The binder covered a largely helical surface of a bacterial recombinase, where aromatic and aliphatic side chains lay among acidic ones and short loops exposed their backbone. The binder was a nanobody of 117 residues, numbered sequentially along its chain rather than by an antibody scheme. All structures and binding effects described here were computed, not measured.

Target sequence: MMPYEEFEKRSEEIRAENKVLLEGFEKWLLATGLKEKTIKKHVQNVDFYINDYLLYDDCTHAKDGVPLLNGFFNWFFPRKAMWSSKASTKETVASLKKFYKCLAEAGIVGAADYQFLLSEIKHEMPEWLENYSDECRW

Starting nanobody: QVQLQESGGGLVQPGGSLRLSCAASGSSISILTMGWYRQAPGKQREPVAISYSSGITDYAEPVKGRFTISRDNAQNKVYLQMNSLKPEDTAVYYCWLRHSRLKNISWGQGTQVTVSS

Modelled complex:
Amino acid sequence: MMPYEEFEKRSEEIRAENKVLLEGFEKWLLATGLKEKTIKKHVQNVDFYINDYLLYDDCTHAKDGVPLLNGFFNWFFPRKAMWSSKASTKETVASLKKFYKCLAEAGIVGAADYQFLLSEIKHEMPEWLENYSDECRW
Amino acid sequence: QVQLQESGGGLVQPGGSLRLSCAASGSSISILTMGWYRQAPGKQREPVAISYSSGITDYAEPVKGRFTISRDNAQNKVYLQMNSLKPEDTAVYYCWLRHSRLKNISWGQGTQVTVSS
């Protein structure tokens, strides 16, 4: 049994699950009255997190992604996203807040998961933004 | 390689107290974020308490004022003091830590806490 083939099978299953979650998230956002461009941006930001990041080197379900934000914003996003910046970090944080709120309302994650998402953002975001500080000056 | 081992679980009456311990080996915990999750039968695993590397702590709403997370960096241990226990606190409790450079999370094997009359 080859580990790579099992990894690929698990990743395909989780990608299919994530597609359903993103479709539900899009509908949830529509119900909030947001404009189409804004909805697409939120969905794209979440897509990158749950698919590109949570399935990078490992198979992690979206519902288990709450404790992993620090690895994303401190390591993955600055190195793997060509568009990463202070601004896109803040935008992606806003998208993840909405996504996990959606999952909490649907019963896919618990209220404590959403509370700890907010706690992680509050306490660690200053460090995440430091990744885009200008270190090369005079 | 970090390994975590929980201890201190058991059977206790409502209103009682337990102190869970989590021993870490393979890495110093002094700069790591650590915490506790729990999973009750038939329910999803949920976070209970977190201790950030900065020393700041936070708690799930149902346990605020009753549970206290603390750490002993010299002994490389994390504790969860659980007071005023309720039947709703019955679960397997897992210690976890987050590695600072990777997305990896290390989990312990879990320790059973049962609160019943």

Each trial was compared with the parent sequence, the best design up to that point. Replaced residues always belong to the binder.

The first trial changed Thr33 to Ile, Ile56 to Lys, Lys103 to Leu and Ile105 to Val. Thr33 had grazed the target's Glu124, Ile56 had rested on His123, and Ile105 on Pro67 and Leu68. Lys103 had hydrogen-bonded to the backbone of target residues Tyr53, Leu54 and Tyr56. The variant ranked far lower and had no reliable pose. Leucine cannot make those side-chain hydrogen bonds, but any of the replacements could have contributed.

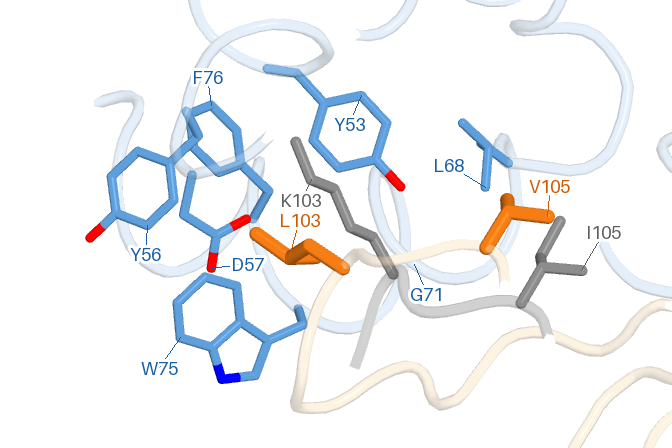
Lys103 to Leu and Ile105 to Val near the target's Tyr53, Tyr56 and Leu68, with old side chains gray, new ones orange and target residues blue. Only one of the repeated predictions is pictured each time, with dashes for its possible hydrogen bonds; a bond that most other predictions lack is treated as absent in the text.

Next, Asp58 in CDR2, which hydrogen-bonded to the target's Ser119, was changed to Asn. The predicted effect was strongly negative, and the binder's placement became uncertain. Asparagine keeps the shape but removes the charge, which may have mattered for so small a side chain.

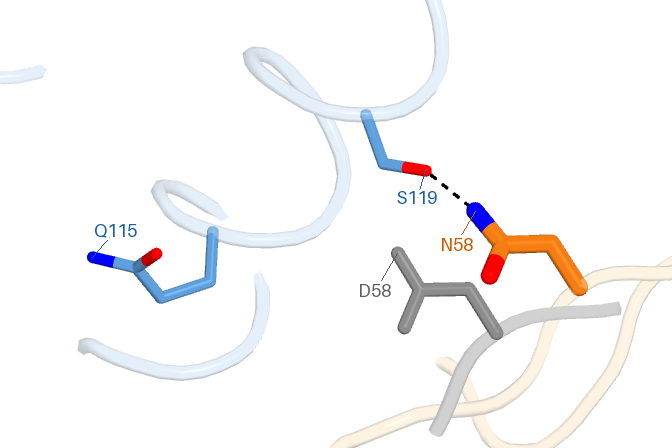
Asp58 to Asn beside the target's Gln115 and Ser119.

The third trial changed Thr33 to Asn, at the CDR1 position that brushed the target's Glu124. It scored below the parent sequence. Asn33 only skimmed Asn70 and Glu124, while the binder's Gln44 and Tyr52 lost hydrogen bonds to the backbone of Ile108 and Ser119, respectively, suggesting a small shift in seating.

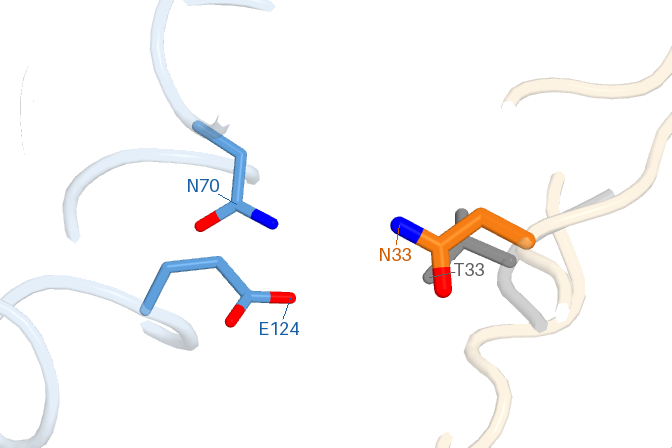
Thr33 to Asn near the target's Asn70 and Glu124.

Thr33 to Asn was then combined with Ile50 to Gly, Trp96 to Leu and Arg101 to Tyr. Ile50 had packed against the target's Phe116, while Trp96 and Arg101 had lightly touched Pro67 and Trp75, respectively. This design ranked much lower, without a dependable pose. Stripping the side chain from position 50 was one plausible cause.

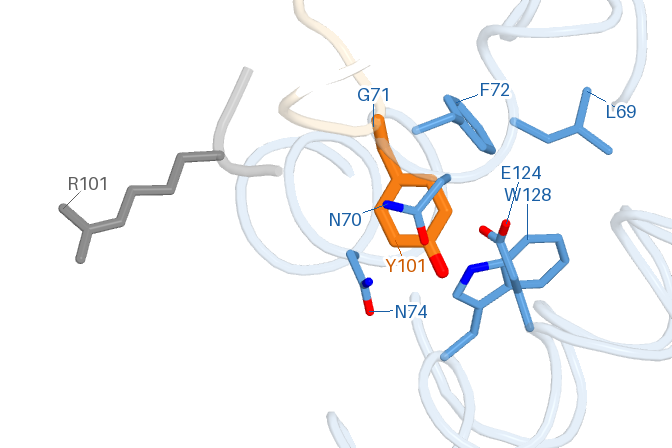
Arg101 to Tyr, laid onto the parent's pose, near the target's Asn70, Gly71 and Asn74.

The fifth trial changed Asp58 to Tyr, replacing the hydrogen-bond partner of the target's Ser119. The predicted effect was negative. The ring lay against Gln115, Phe116 and Ser119, and the binder's Trp96 reached Phe116. The binder's Tyr52 gained a hydrogen bond to the Glu120 side chain but lost its bonds to the target backbone and its packing on Glu124. The gains apparently did not cover the losses.

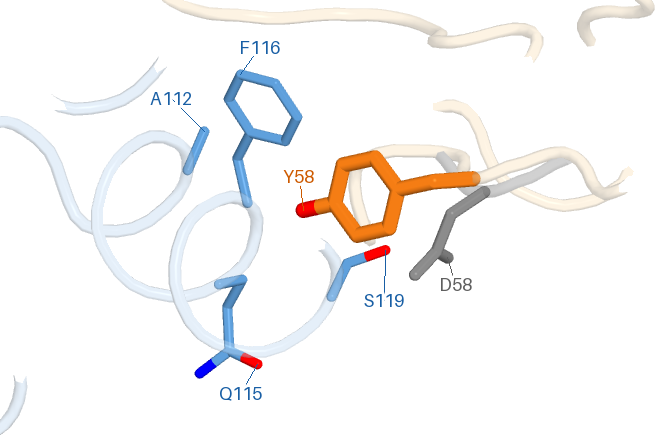
Asp58 to Tyr with the target's Ala112, Gln115, Phe116 and Ser119.

Ile31 to Thr altered a CDR1 residue that had no persistent contact with the target. The ranking was essentially unchanged. Threonine made no lasting contact either, so its polarity probably mattered little, and the parent sequence was retained.

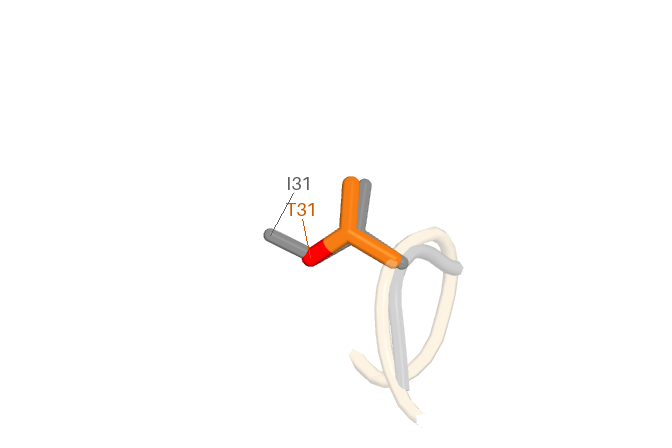
Ile31 to Thr, with no target residue near enough to be drawn.

The seventh trial joined Thr33 to Pro, Tyr52 to Arg, Asp58 to Tyr and Arg101 to Gly. Tyr52 had lain across the target's Glu120, His123 and Glu124 and hydrogen-bonded to Ser119 and the nearby backbone. The other residues had met Glu124, Ser119 and Trp75, respectively. The design scored far below its parent and could not be placed with confidence. Losing the well-connected ring at 52 may have been costly, although that replacement was not isolated.

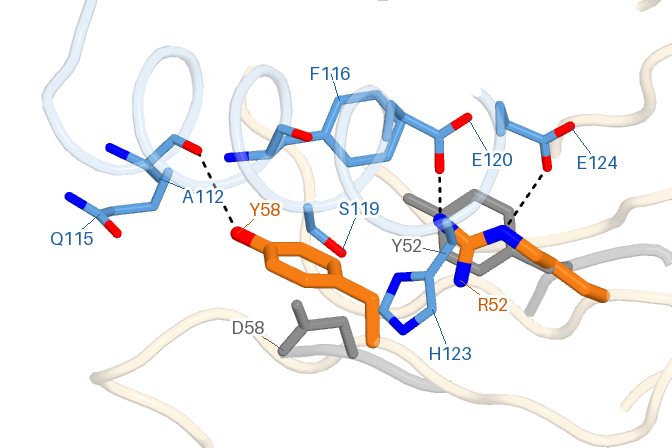
Tyr52 to Arg and Asp58 to Tyr along the target's Phe116, Ser119, Glu120 and His123.

Ile50 to Tyr, Tyr52 to Glu, Arg98 to Lys and Ile105 to Asn followed. The old side chains had engaged, in order, the target's Phe116, the helix around Glu120, both Glu120 and Glu124 through salt bridges, and Pro67 with Leu68. The predicted effect was severely negative, and no trustworthy pose emerged. Glu52 would have brought negative charge toward the target's glutamates, one of several possible penalties.

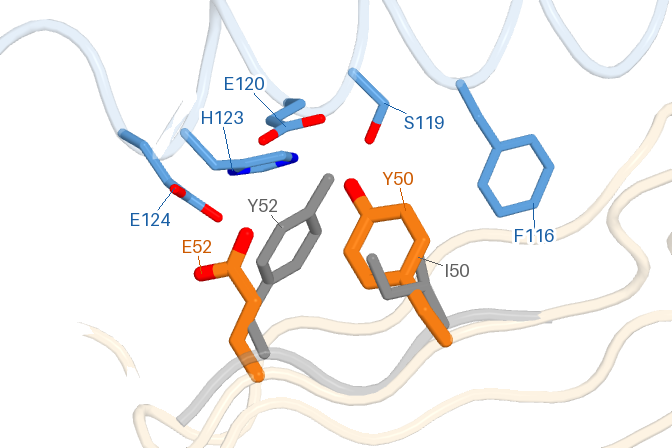
Tyr52 to Glu and Ile50 to Tyr, laid onto the parent's pose, near the target's Phe116, Glu120 and Glu124.

The ninth trial changed Tyr59 to Ser, Ser100 to Ala, Arg101 to Pro and Ile105 to Asn. The backbone of Tyr59 had hydrogen-bonded to the target's Gln115, Ser100 and Arg101 had grazed Asn70 and Trp75, and Ile105 had covered Pro67 and Leu68. The variant ranked far lower, with its pose unresolved. Proline may have constrained CDR3, or asparagine may have suited the nonpolar patch poorly.

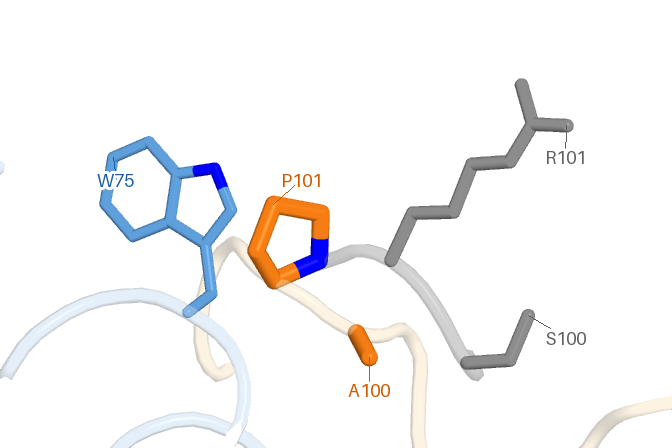
Arg101 to Pro and Ser100 to Ala near the target's Trp75.

Asp58 to Glu lengthened the acidic side chain bonded to the target's Ser119. It scored about level with the parent sequence and was not kept. Glu58 packed against Phe116 and Ser119, perhaps offsetting the lost hydrogen bond and the contact that the binder's Tyr52 lost with Glu124.

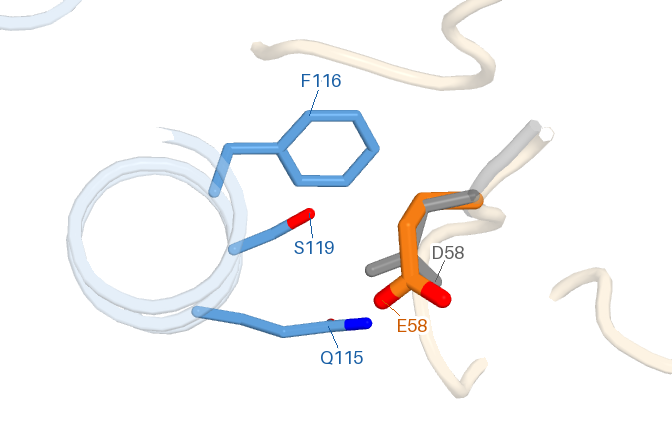
Asp58 to Glu beside the target's Gln115, Phe116 and Ser119.

The eleventh trial changed Asp58 to Trp, again at the position facing the target's Ser119. This variant ranked higher and became the parent sequence. The indole covered Gln115, Phe116 and Ser119, and the binder's Trp96 and Tyr52 rearranged their contacts as they had with Tyr58. The contacts alone therefore did not explain the opposite outcomes, though the larger ring may have buried enough surface to repay the lost hydrogen bonds.

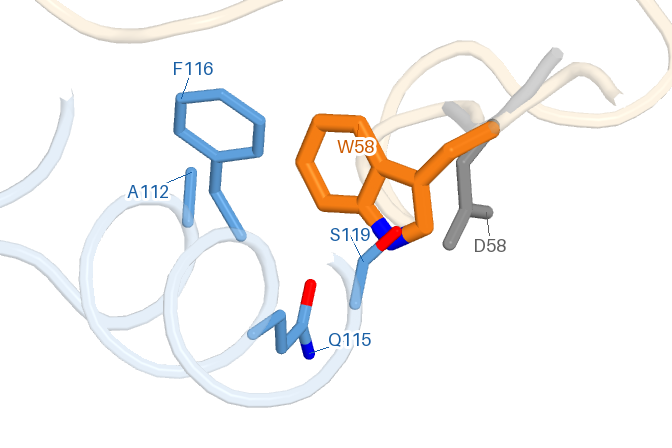
Asp58 to Trp with the target's Ala112, Gln115, Phe116 and Ser119.

Ile50 to Leu then altered the branching of a side chain seated on the target's Phe116. The design scored far below the new parent. Leucine still touched Phe116, and the binder's Lys103 gained a hydrogen bond to the Leu54 backbone, so the contacts offered no explanation. Isoleucine's β-branched shape may have fitted the site better.

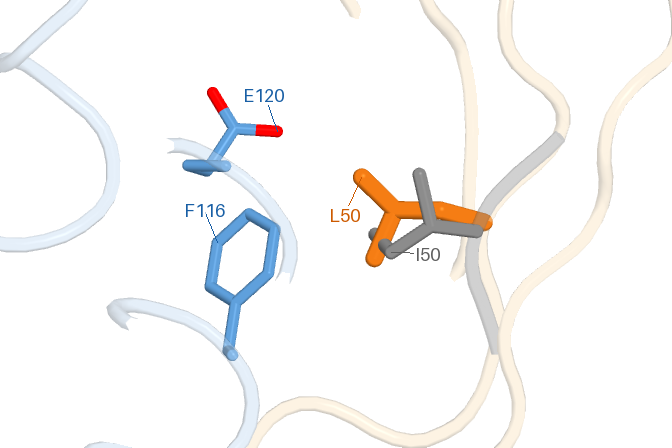
Ile50 to Leu near the target's Phe116 and Glu120.

In CDR3, Leu102, which had only brushed the target's Gly71, was changed to Gly. The predicted effect was positive, and the replacement was carried forward with Trp58. Gly102 made slight contact with Gly71 and Trp75, while the binder's Lys103 gained a hydrogen bond to the Leu54 backbone. Added flexibility may have helped the loop settle.

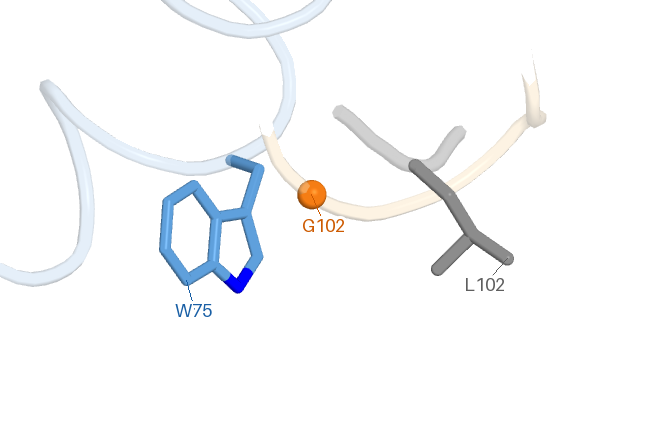
Leu102 to Gly near the target's Trp75.

Ile50 to Leu was repeated in this background, where isoleucine still rested on the target's Phe116. It again ranked much lower. Leucine kept the contact, and the repeated result strengthened the inference that shape mattered here beyond hydrophobicity.

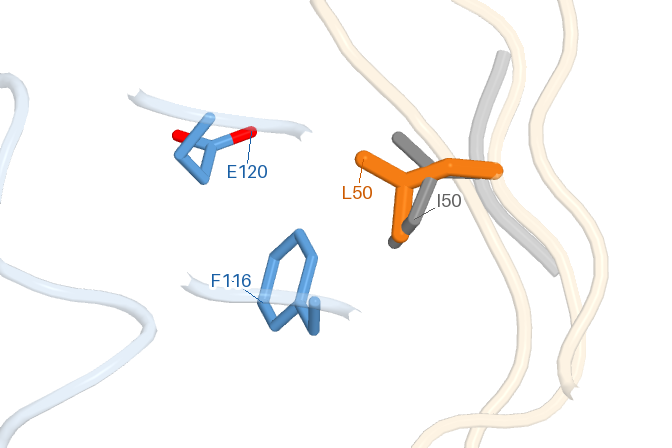
Ile50 to Leu with the target's Phe116 and Glu120.

The fifteenth trial combined Met34 to Val, Ile56 to Gly, Arg101 to Gly and Asn104 to Thr. Ile56 had packed against the target's His123 and Arg101 had grazed Trp75, while the other two had no stable contact. The variant scored above its parent, and all four replacements were kept. The new residues touched the target lightly or not at all. The binder's Arg98, however, gained a hydrogen bond to the Pro67 backbone, and its Lys103 left Leu68. Tyr52 packed against Ser119 and moved its hydrogen bond from the side chain of Glu120 to the backbone. Trimming the periphery may have let these central residues seat better, but no single replacement could be credited.

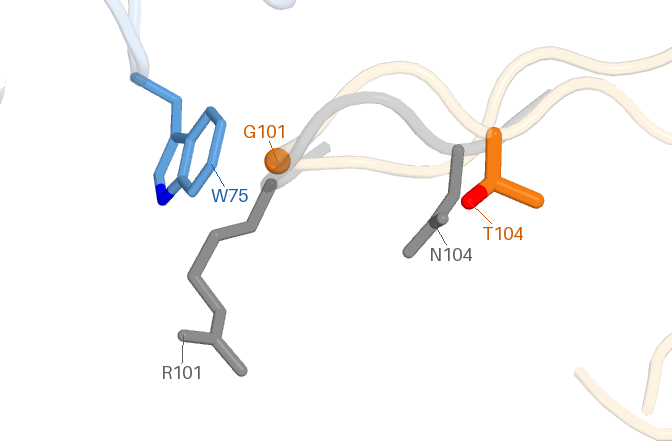
Arg101 to Gly and Asn104 to Thr near the target's Trp75.

Ser54 to Asn altered a CDR2 residue at the edge of the target's His123. The predicted effect was neutral, and the parent sequence stayed. Asn54 remained marginal, and new packing of the binder's Lys103 against Leu54 and Leu68 brought no evident benefit.

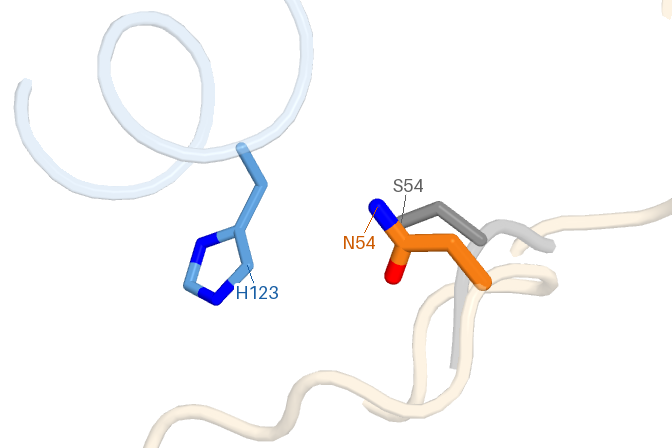
Ser54 to Asn beside the target's His123.

The seventeenth trial changed Tyr52 to Trp, Trp58 to Asp, Gly101 to Arg and Ile105 to Val. Tyr52 had spanned the target helix from Phe116 to Glu124, Trp58 had covered Ala112, Gln115, Phe116 and Ser119, Gly101 had skimmed Trp75, and Ile105 had rested on Pro67 and Leu68. The design ranked far lower. Trp52 kept the packing but lost the hydrogen bonds, and Asp58 met only Ser119 and His123. Arg101 approached the target's like-charged Arg79, and Val105 scarcely reached Leu68. These changes probably acted together.

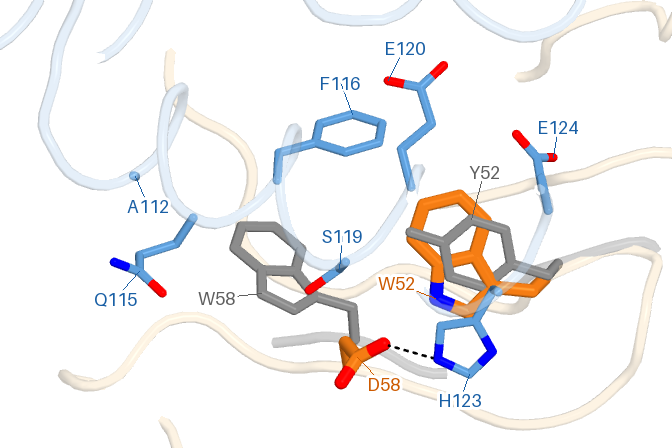
Tyr52 to Trp and Trp58 to Asp along the target helix from Ala112 to Glu124.

The best design thus came from the fifteenth trial and carried Val34, Gly56, Trp58, Gly101, Gly102 and Thr104. It ranked far higher than the starting nanobody, with a confidently predicted interface.

Final nanobody: QVQLQESGGGLVQPGGSLRLSCAASGSSISILTVGWYRQAPGKQREPVAISYSSGGTWYAEPVKGRFTISRDNAQNKVYLQMNSLKPEDTAVYYCWLRHSGGKTISWGQGTQVTVSS

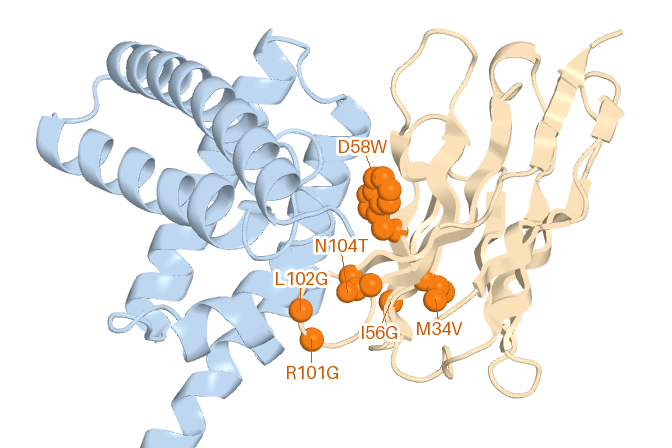
The final complex, with the target pale blue, the binder pale orange and side chains that differ from the start as orange spheres.

The predictions favored a binder that surrounded the target's Phe116 with nonpolar side chains: Pro47, Ile50, Trp58 and Trp96. Single replacements gave the firmest evidence, supporting isoleucine over leucine at 50, tryptophan over Asp, Glu, Tyr or Asn at 58, and glycine over leucine at 102.

The rest of the modelled interface relied on Tyr52 for packing and hydrogen bonds around the target's Ser119 and Glu120, and on Arg98 for salt bridges to Glu120 and Glu124. Lys103 donated hydrogen bonds to the target backbone at Tyr53, Leu54 and Tyr56, and Ile105 covered Pro67 and Leu68. Every variant that altered these four positions ranked far lower, though always with other replacements present. At the margins, the predictions accepted glycine at 56 and 101, disfavored asparagine at 33, and suggested caution with positive charge near the target's Arg79.